# Side-chain swaps in a minibinder against a mycobacterial amidase

The starting design is a 73-residue helical minibinder, modelled against a mostly loop-built surface of an amidase from an unclassified Mycobacterium. The target sequence may represent just one domain of the protein.

Starting design: QDEIMSEEELEELIDEYKQYALNLIKSGKYDMSKEEIKNFKLSINRLIKKVKRLYKKTRSKKAIKKKFKKFFQ

Target: MTRKHLVWLALGVLVLAGCSTSRPSAGVGAPSVSMSATAPAGPVSGNQVNIDEFAFVPLTLTVAAGTTVTWTNHDEEPHTVAASDGSFRSPGMGTGGTFSHTFSAPGKFDYICSIHPMMHGTVVVTS

Computed backbone of the complex, before any changes:
Amino acid sequence: MTRKHLVWLALGVLVLAGCSTSRPSAGVGAPSVSMSATAPAGPVSGNQVNIDEFAFVPLTLTVAAGTTVTWTNHDEEPHTVAASDGSFRSPGMGTGGTFSHTFSAPGKFDYICSIHPMMHGTVVVTS
Amino acid sequence: QDEIMSEEELEELIDEYKQYALNLIKSGKYDMSKEEIKNFKLSINRLIKKVKRLYKKTRSKKAIKKKFKKFFQ
């Protein structure tokens, strides 16, 4: 079958897998006894956005000022996080890739994936 | 028990979604760099490969349409 679709197939990007593995023991919950004199008051687990099936989850994340938010890509496709106001912009994140941004000031920060612009999300930062 | 998609229907649906994707780029609504456009097009090619693989397995019209809808929504 001769179809115009074959034009799209010429774009192959060769990804080389010759990475030296960093240890998965980077699950580094090094059980070194927490010697902190101060336990964190709240968990940081609500500061993450997962990218899955071309969606940011949760769609809207609310955090306090000073919080670092981490995006993790679970899709095969690369994704980015690009603020609509230009205040932050990730590089491309491959599968398992992450991007973090610290939100210092209160506000509403809408963002998209710059590769798949129908994908959108929001971080709401409270005082 | 879903309706069976013919090969001609598959190609027409692929063409429709390719054109929809091109129209997203041409609309100018999204300020995409050349590299971002390239990566979007690669994502479309990957989706089409997955759709063709799924078609060989099931030929289900419902399953094929769902695969495209999930990507674009």

Binder residues Y30 and M32, in the loop before helix 2, rest on target P117. Along helix 2, E36, F40 and S43 cover the target's S114 to M118 loop, while R46 and K50 meet the target's acidic E76 and E77. From helix 3, K70 pairs with target E53, and F71 lies against target F54 and M118.

All structures and outcomes here are computed predictions, not laboratory measurements. Each mutant is made from the incumbent, the best design so far, and compared with it.

## 1. M to V at position 32

The binder's loop residue M32 packs against target P117. Once valine is in the sequence, predicted affinity is lower. The mutant has no reliable pose, but the short, branched side chain plausibly fails to reach the proline.

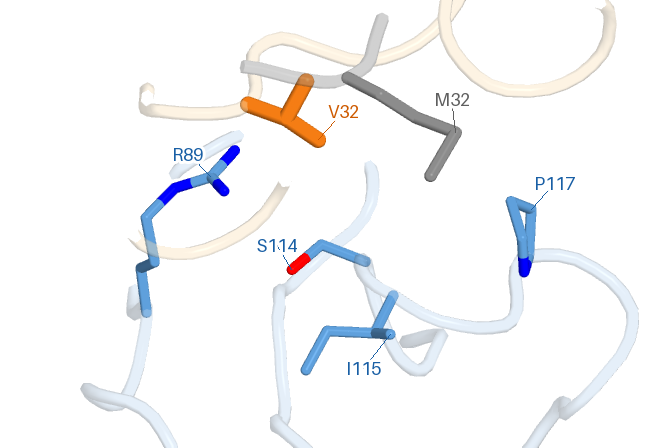
M to V at position 32 beside target R89, S114, I115 and P117, with the old side chain gray, the new one orange and target residues blue. These views use one predicted model apiece and draw its polar contacts as dashes; a bond that most other predictions lack is treated as absent in the text.

## 2. E to N at position 36

E36, on helix 2, hydrogen bonds to target S114 and lies against both it and I115. The swap is predicted to leave binding about the same, so the incumbent stays. In a shifted pose, N36 bonds to the target's S114 backbone and still touches I115, suggesting that a shorter, neutral side chain can do similar work.

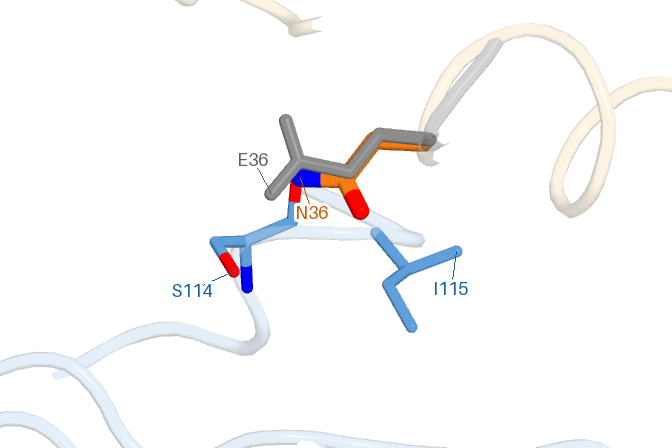
E to N at position 36 near target S114 and I115, with the old binder laid onto the new pose.

## 3. F to W at position 40 and R to Y at position 46

On helix 2, F40 packs against target I115, H116 and M118, and R46 against target E76 and E77. The net prediction for the pair is poorer binding. No dependable pose emerges. Tryptophan may crowd the loop, or tyrosine may suit the acidic patch less well than arginine, but the effects cannot be separated.

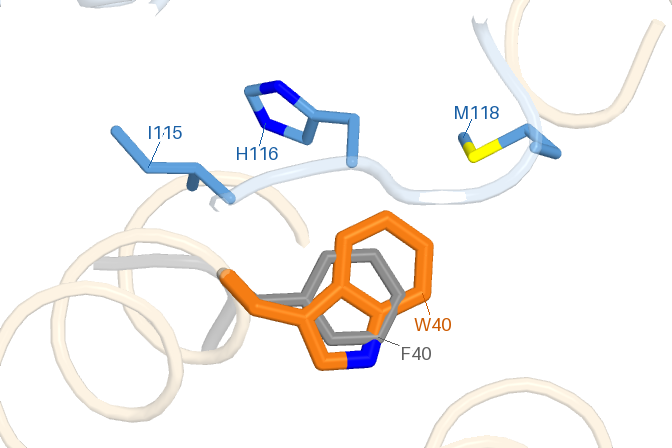
F to W at position 40 near target I115, H116 and M118, with the mutant laid onto the earlier pose.

## 4. S to T at position 43

S43, on helix 2, sits against target H116 and hydrogen bonds to it. With threonine in place, computed affinity falls. The binder's placement becomes uncertain. Since threonine retains a hydroxyl, its extra methyl group may be more than this spot can hold.

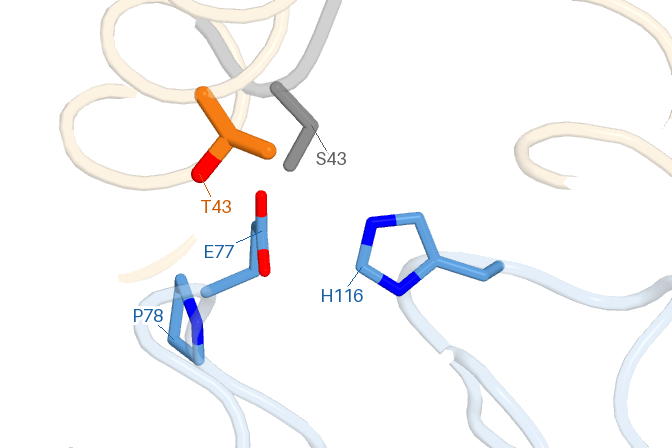
S to T at position 43 near target E77, P78 and H116.

## 5. M to Y at position 32 and F to N at position 40

The binder's M32 and F40 together cover the target loop from I115 to M118. Against the incumbent, this mutant is predicted to be a poorer binder. It has no convincing pose. Replacing a hydrophobic ring with a small polar amide is a plausible cause, although tyrosine may also contribute.

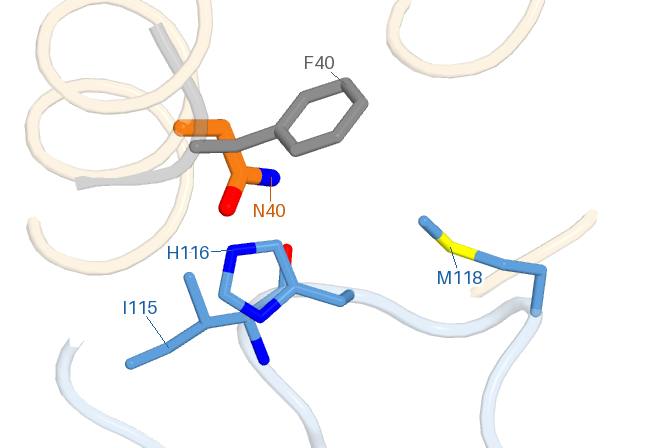
F to N at position 40 near target I115, H116 and M118, with the mutant laid onto the earlier pose.

## 6. F to A at position 40

This swap alone removes the binder ring that rests on target I115, H116 and M118. The computed result is weaker binding. Again no pose is well supported. Alanine presumably leaves the loop's nonpolar surface uncovered, which points to F40 as an anchor.

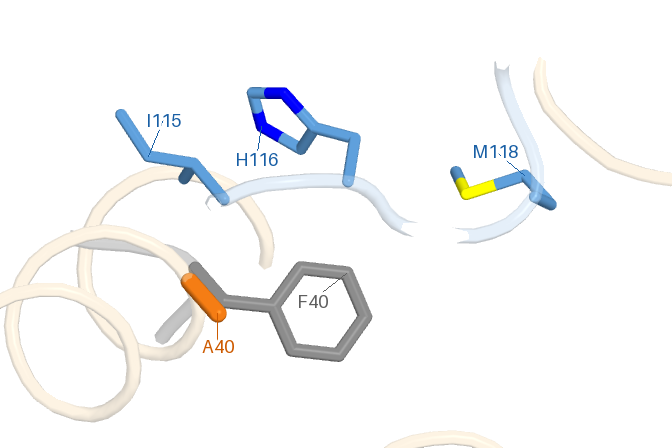
F to A at position 40 near target I115, H116 and M118, with the mutant laid onto the earlier pose.

## 7. K to A at position 70

K70, on helix 3, lies against target E53 and forms a salt bridge with it. Once alanine is in, predicted affinity is essentially unchanged, and the incumbent stays. The pose shifts, and A70 only grazes target E53 and F54. The lysine's bridge apparently adds little, as is common for charge pairs exposed to water.

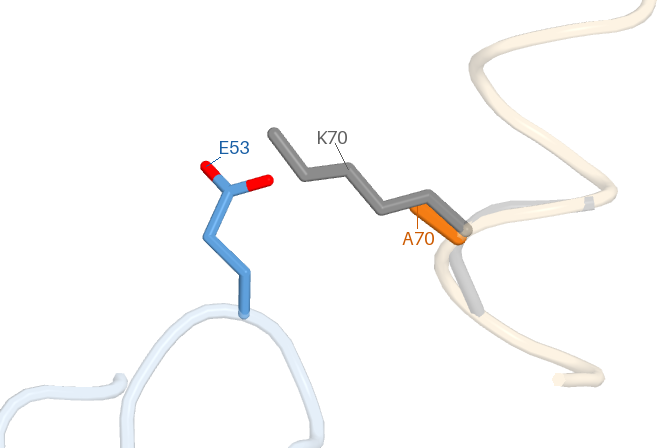
K to A at position 70 near target E53, with the old binder laid onto the new pose.

## 8. F to V at position 72

F72, on helix 3, makes only glancing contact with target M118. Valine is predicted to bind about as well and is not carried forward. V72 has no lasting target contact, while a shift in pose brings binder L24 onto target P117. The ring seems dispensable here.

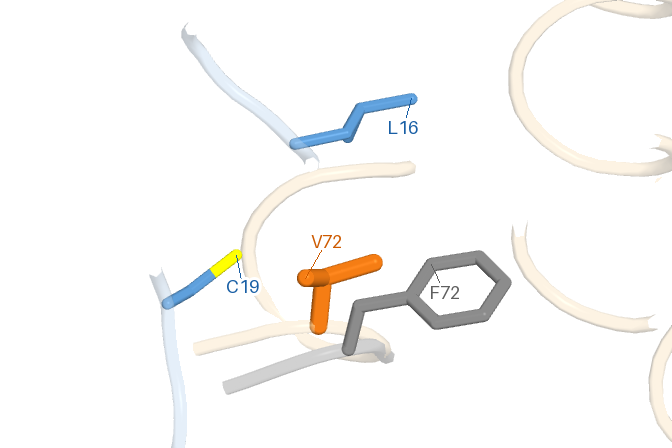
F to V at position 72 near target L16 and C19, with the old binder laid onto the new pose.

## 9. K to R at position 70

The binder's K70, the partner of target E53, now gives way to another basic residue. The prediction is improved binding, and this mutant becomes the incumbent. R70 keeps the salt bridge, and the pose shifts so that binder F72 packs against target M118. Arginine's broad guanidinium group may engage the carboxylate better than lysine does, though the repositioning could matter as much.

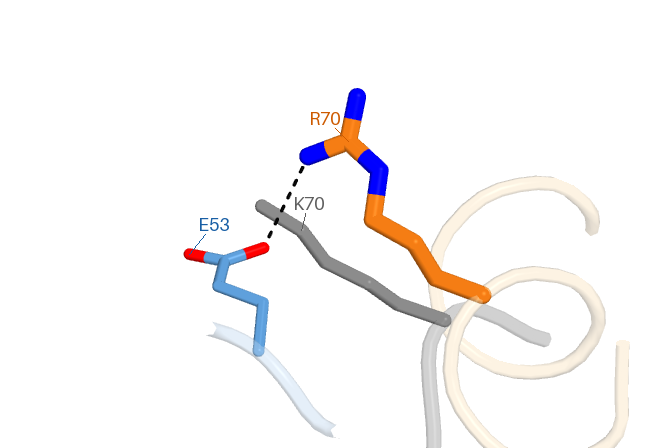
K to R at position 70 near target E53.

## 10. M to W at position 32 and K to R at position 69

The binder's M32 rests on target P117, while K69, on helix 3, has no persistent target contact. With both swaps in the sequence, predicted affinity is much higher, and both pass into the new incumbent.

W32 stays against P117 and adds hydrogen bonding to the target backbone at S114 and I115. R69 remains uninvolved in steady contacts. As the pose shifts, binder S43 and F71 pack against target H116, and binder F71 and F72 leave target M118. Tryptophan offers both a flat face for proline and an NH donor for backbone carbonyls, making it the likelier contributor, but neither swap is tested alone.

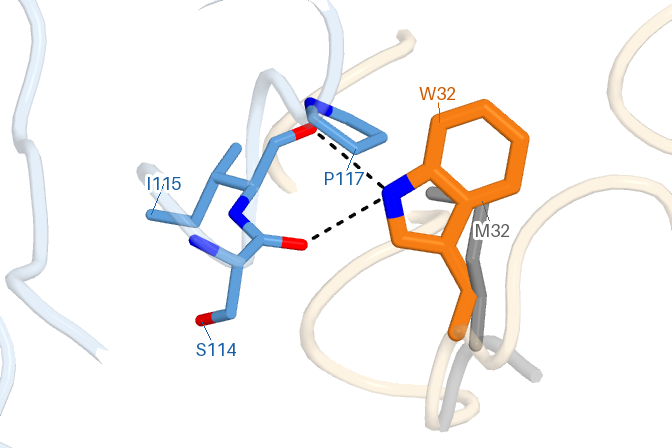
M to W at position 32 near target S114, I115 and P117, with the old binder laid onto the new pose.

## 11. D to Q at position 15

D15, on helix 1, makes no regular contact with the target. Glutamine is expected to leave binding much as it is, so the incumbent stands. Despite a shift in pose, Q15 also stays off the interface, which probably explains why losing the charge matters little.

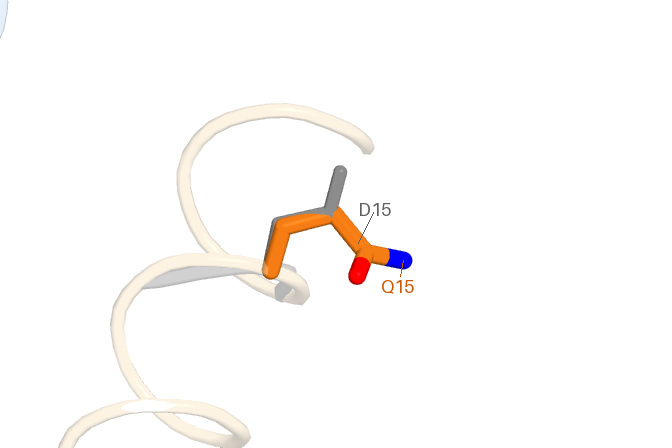
D to Q at position 15, with the old binder laid onto the new pose and no target residue close enough to draw.

## 12. N to E at position 39

N39, on helix 2, leans on target I115. The modelled outcome is stronger binding, and E39 joins the incumbent. The pose shifts, but glutamate touches the same residue, so the contacts do not explain the gain. Its greater helix propensity is one possibility.

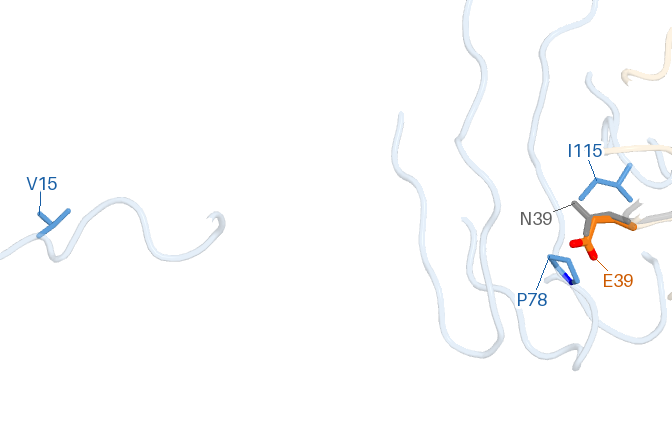
N to E at position 39 near target V15, P78 and I115.

## 13. S to R at position 43

The binder's S43 still packs against and hydrogen bonds to target H116. Once arginine replaces it, predicted affinity is far lower. No trustworthy pose remains. As with threonine, lack of room is the likely reason, even though acidic target residues lie nearby.

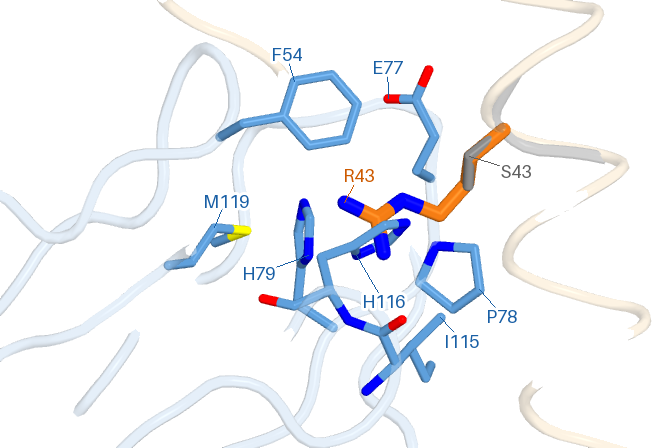
S to R at position 43 near target F54, E77, P78, H79, I115, H116 and M119, with the mutant laid onto the earlier pose.

## 14. E to L at position 36

In the incumbent, E36 forms a salt bridge with target R89 in addition to its hydrogen bond to target S114 and its packing on S114 and I115. Leucine is predicted to give a comparable binder and is not retained. In a shifted pose, L36 keeps the packing without the polar bonds. Those bonds may be worth little, or nonpolar contact may offset their loss.

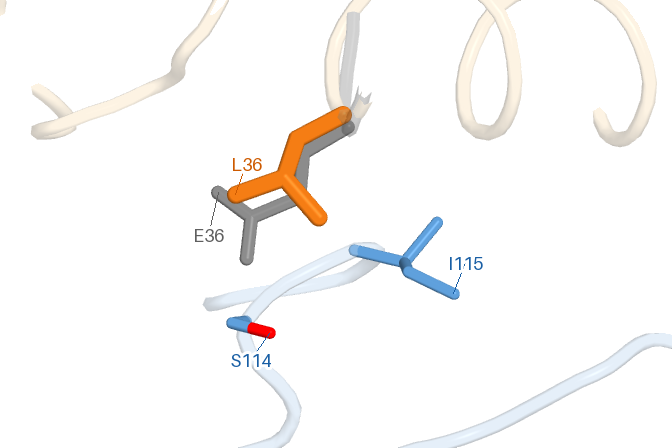
E to L at position 36 near target S114 and I115, with the old binder laid onto the new pose.

## 15. S to V at position 43 and F to M at position 72

The binder's S43 bonds to target H116, whereas F72 merely brushes target M118. Together, the swaps yield far poorer predicted binding. The mutant cannot be placed with confidence. V43 is branched and lacks a hydroxyl, and the earlier mutants make it the stronger suspect, though M72 cannot be excluded.

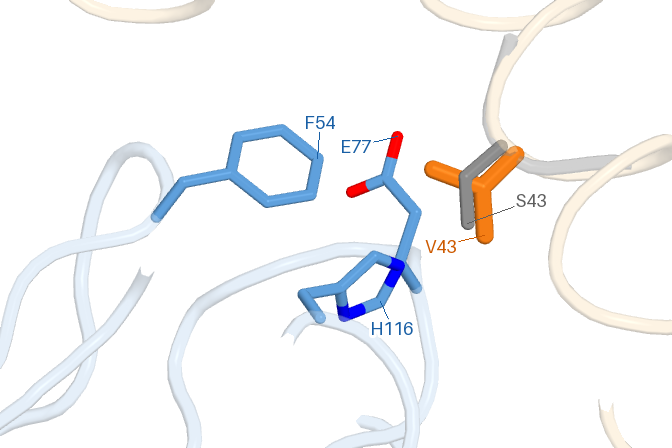
S to V at position 43 near target F54, E77 and H116, with the mutant laid onto the earlier pose.

## 16. Y to F at position 30 and Q to L at position 73

The binder's loop residue Y30 rests on target P117, and its C-terminal Q73 lightly touches target M118. With both swaps present, computed affinity is lower. The binder adopts a different pose, with F30 still on P117 and L73 against target V7. A hydrophobic tail may favor this other arrangement, but the missing tyrosine hydroxyl could also matter.

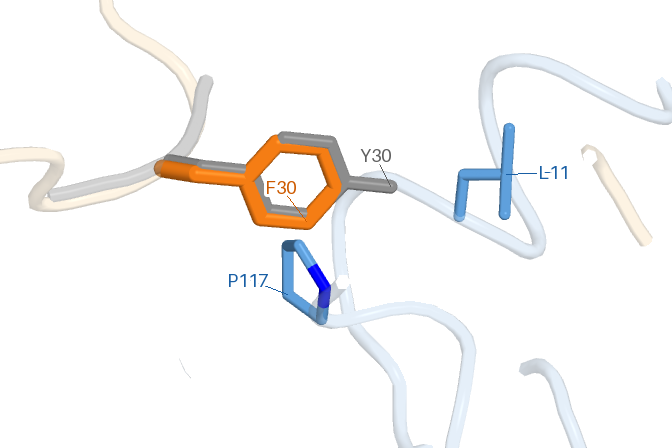
Y to F at position 30 near target L11 and P117, with the old binder laid onto the new pose.

## What this target wants from a binder

The best design comes from mutant 12 and carries M to W at position 32, N to E at position 39, and K to R at positions 69 and 70. It has a confidently modelled interface and is predicted to bind far better than the start.

Final design: QDEIMSEEELEELIDEYKQYALNLIKSGKYDWSKEEIKEFKLSINRLIKKVKRLYKKTRSKKAIKKKFRRFFQ

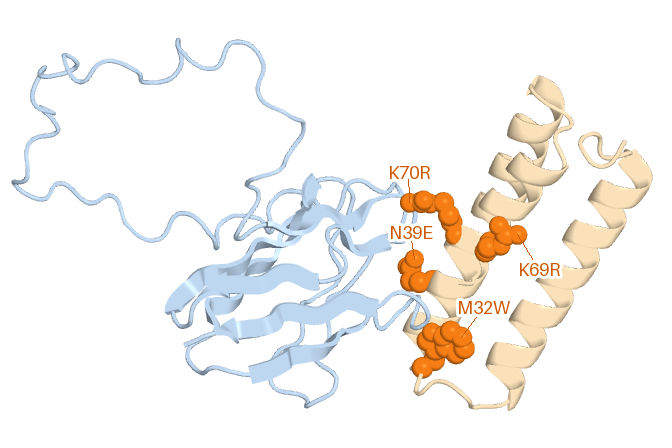
The final complex, with the target pale blue, the binder pale orange and side chains that differ from the start as orange spheres.

The predictions favor close coverage of the target's S114 to M118 loop. Binder Y30 and W32 lie against P117, with W32 also bonding to the loop backbone, although its benefit is seen only alongside R69. Binder F40 covers H116 and M118, the small, polar S43 bonds to H116, and glutamate is preferred to asparagine at position 39, beside I115.

Around that core, the favored design meets the target's acidic residues with basic ones: R46 and K50 at E76 and E77, and R70, preferred to lysine, at E53. Binder F71 supplies aromatic packing on target F54 and H116. The individual contributions of R46, K50 and F71 are untested, while positions 15, 36 and 72 tolerate the single swaps tried.

The predictions argue against valine at position 32, against removing the ring at position 40, and above all against branched or bulky side chains at position 43.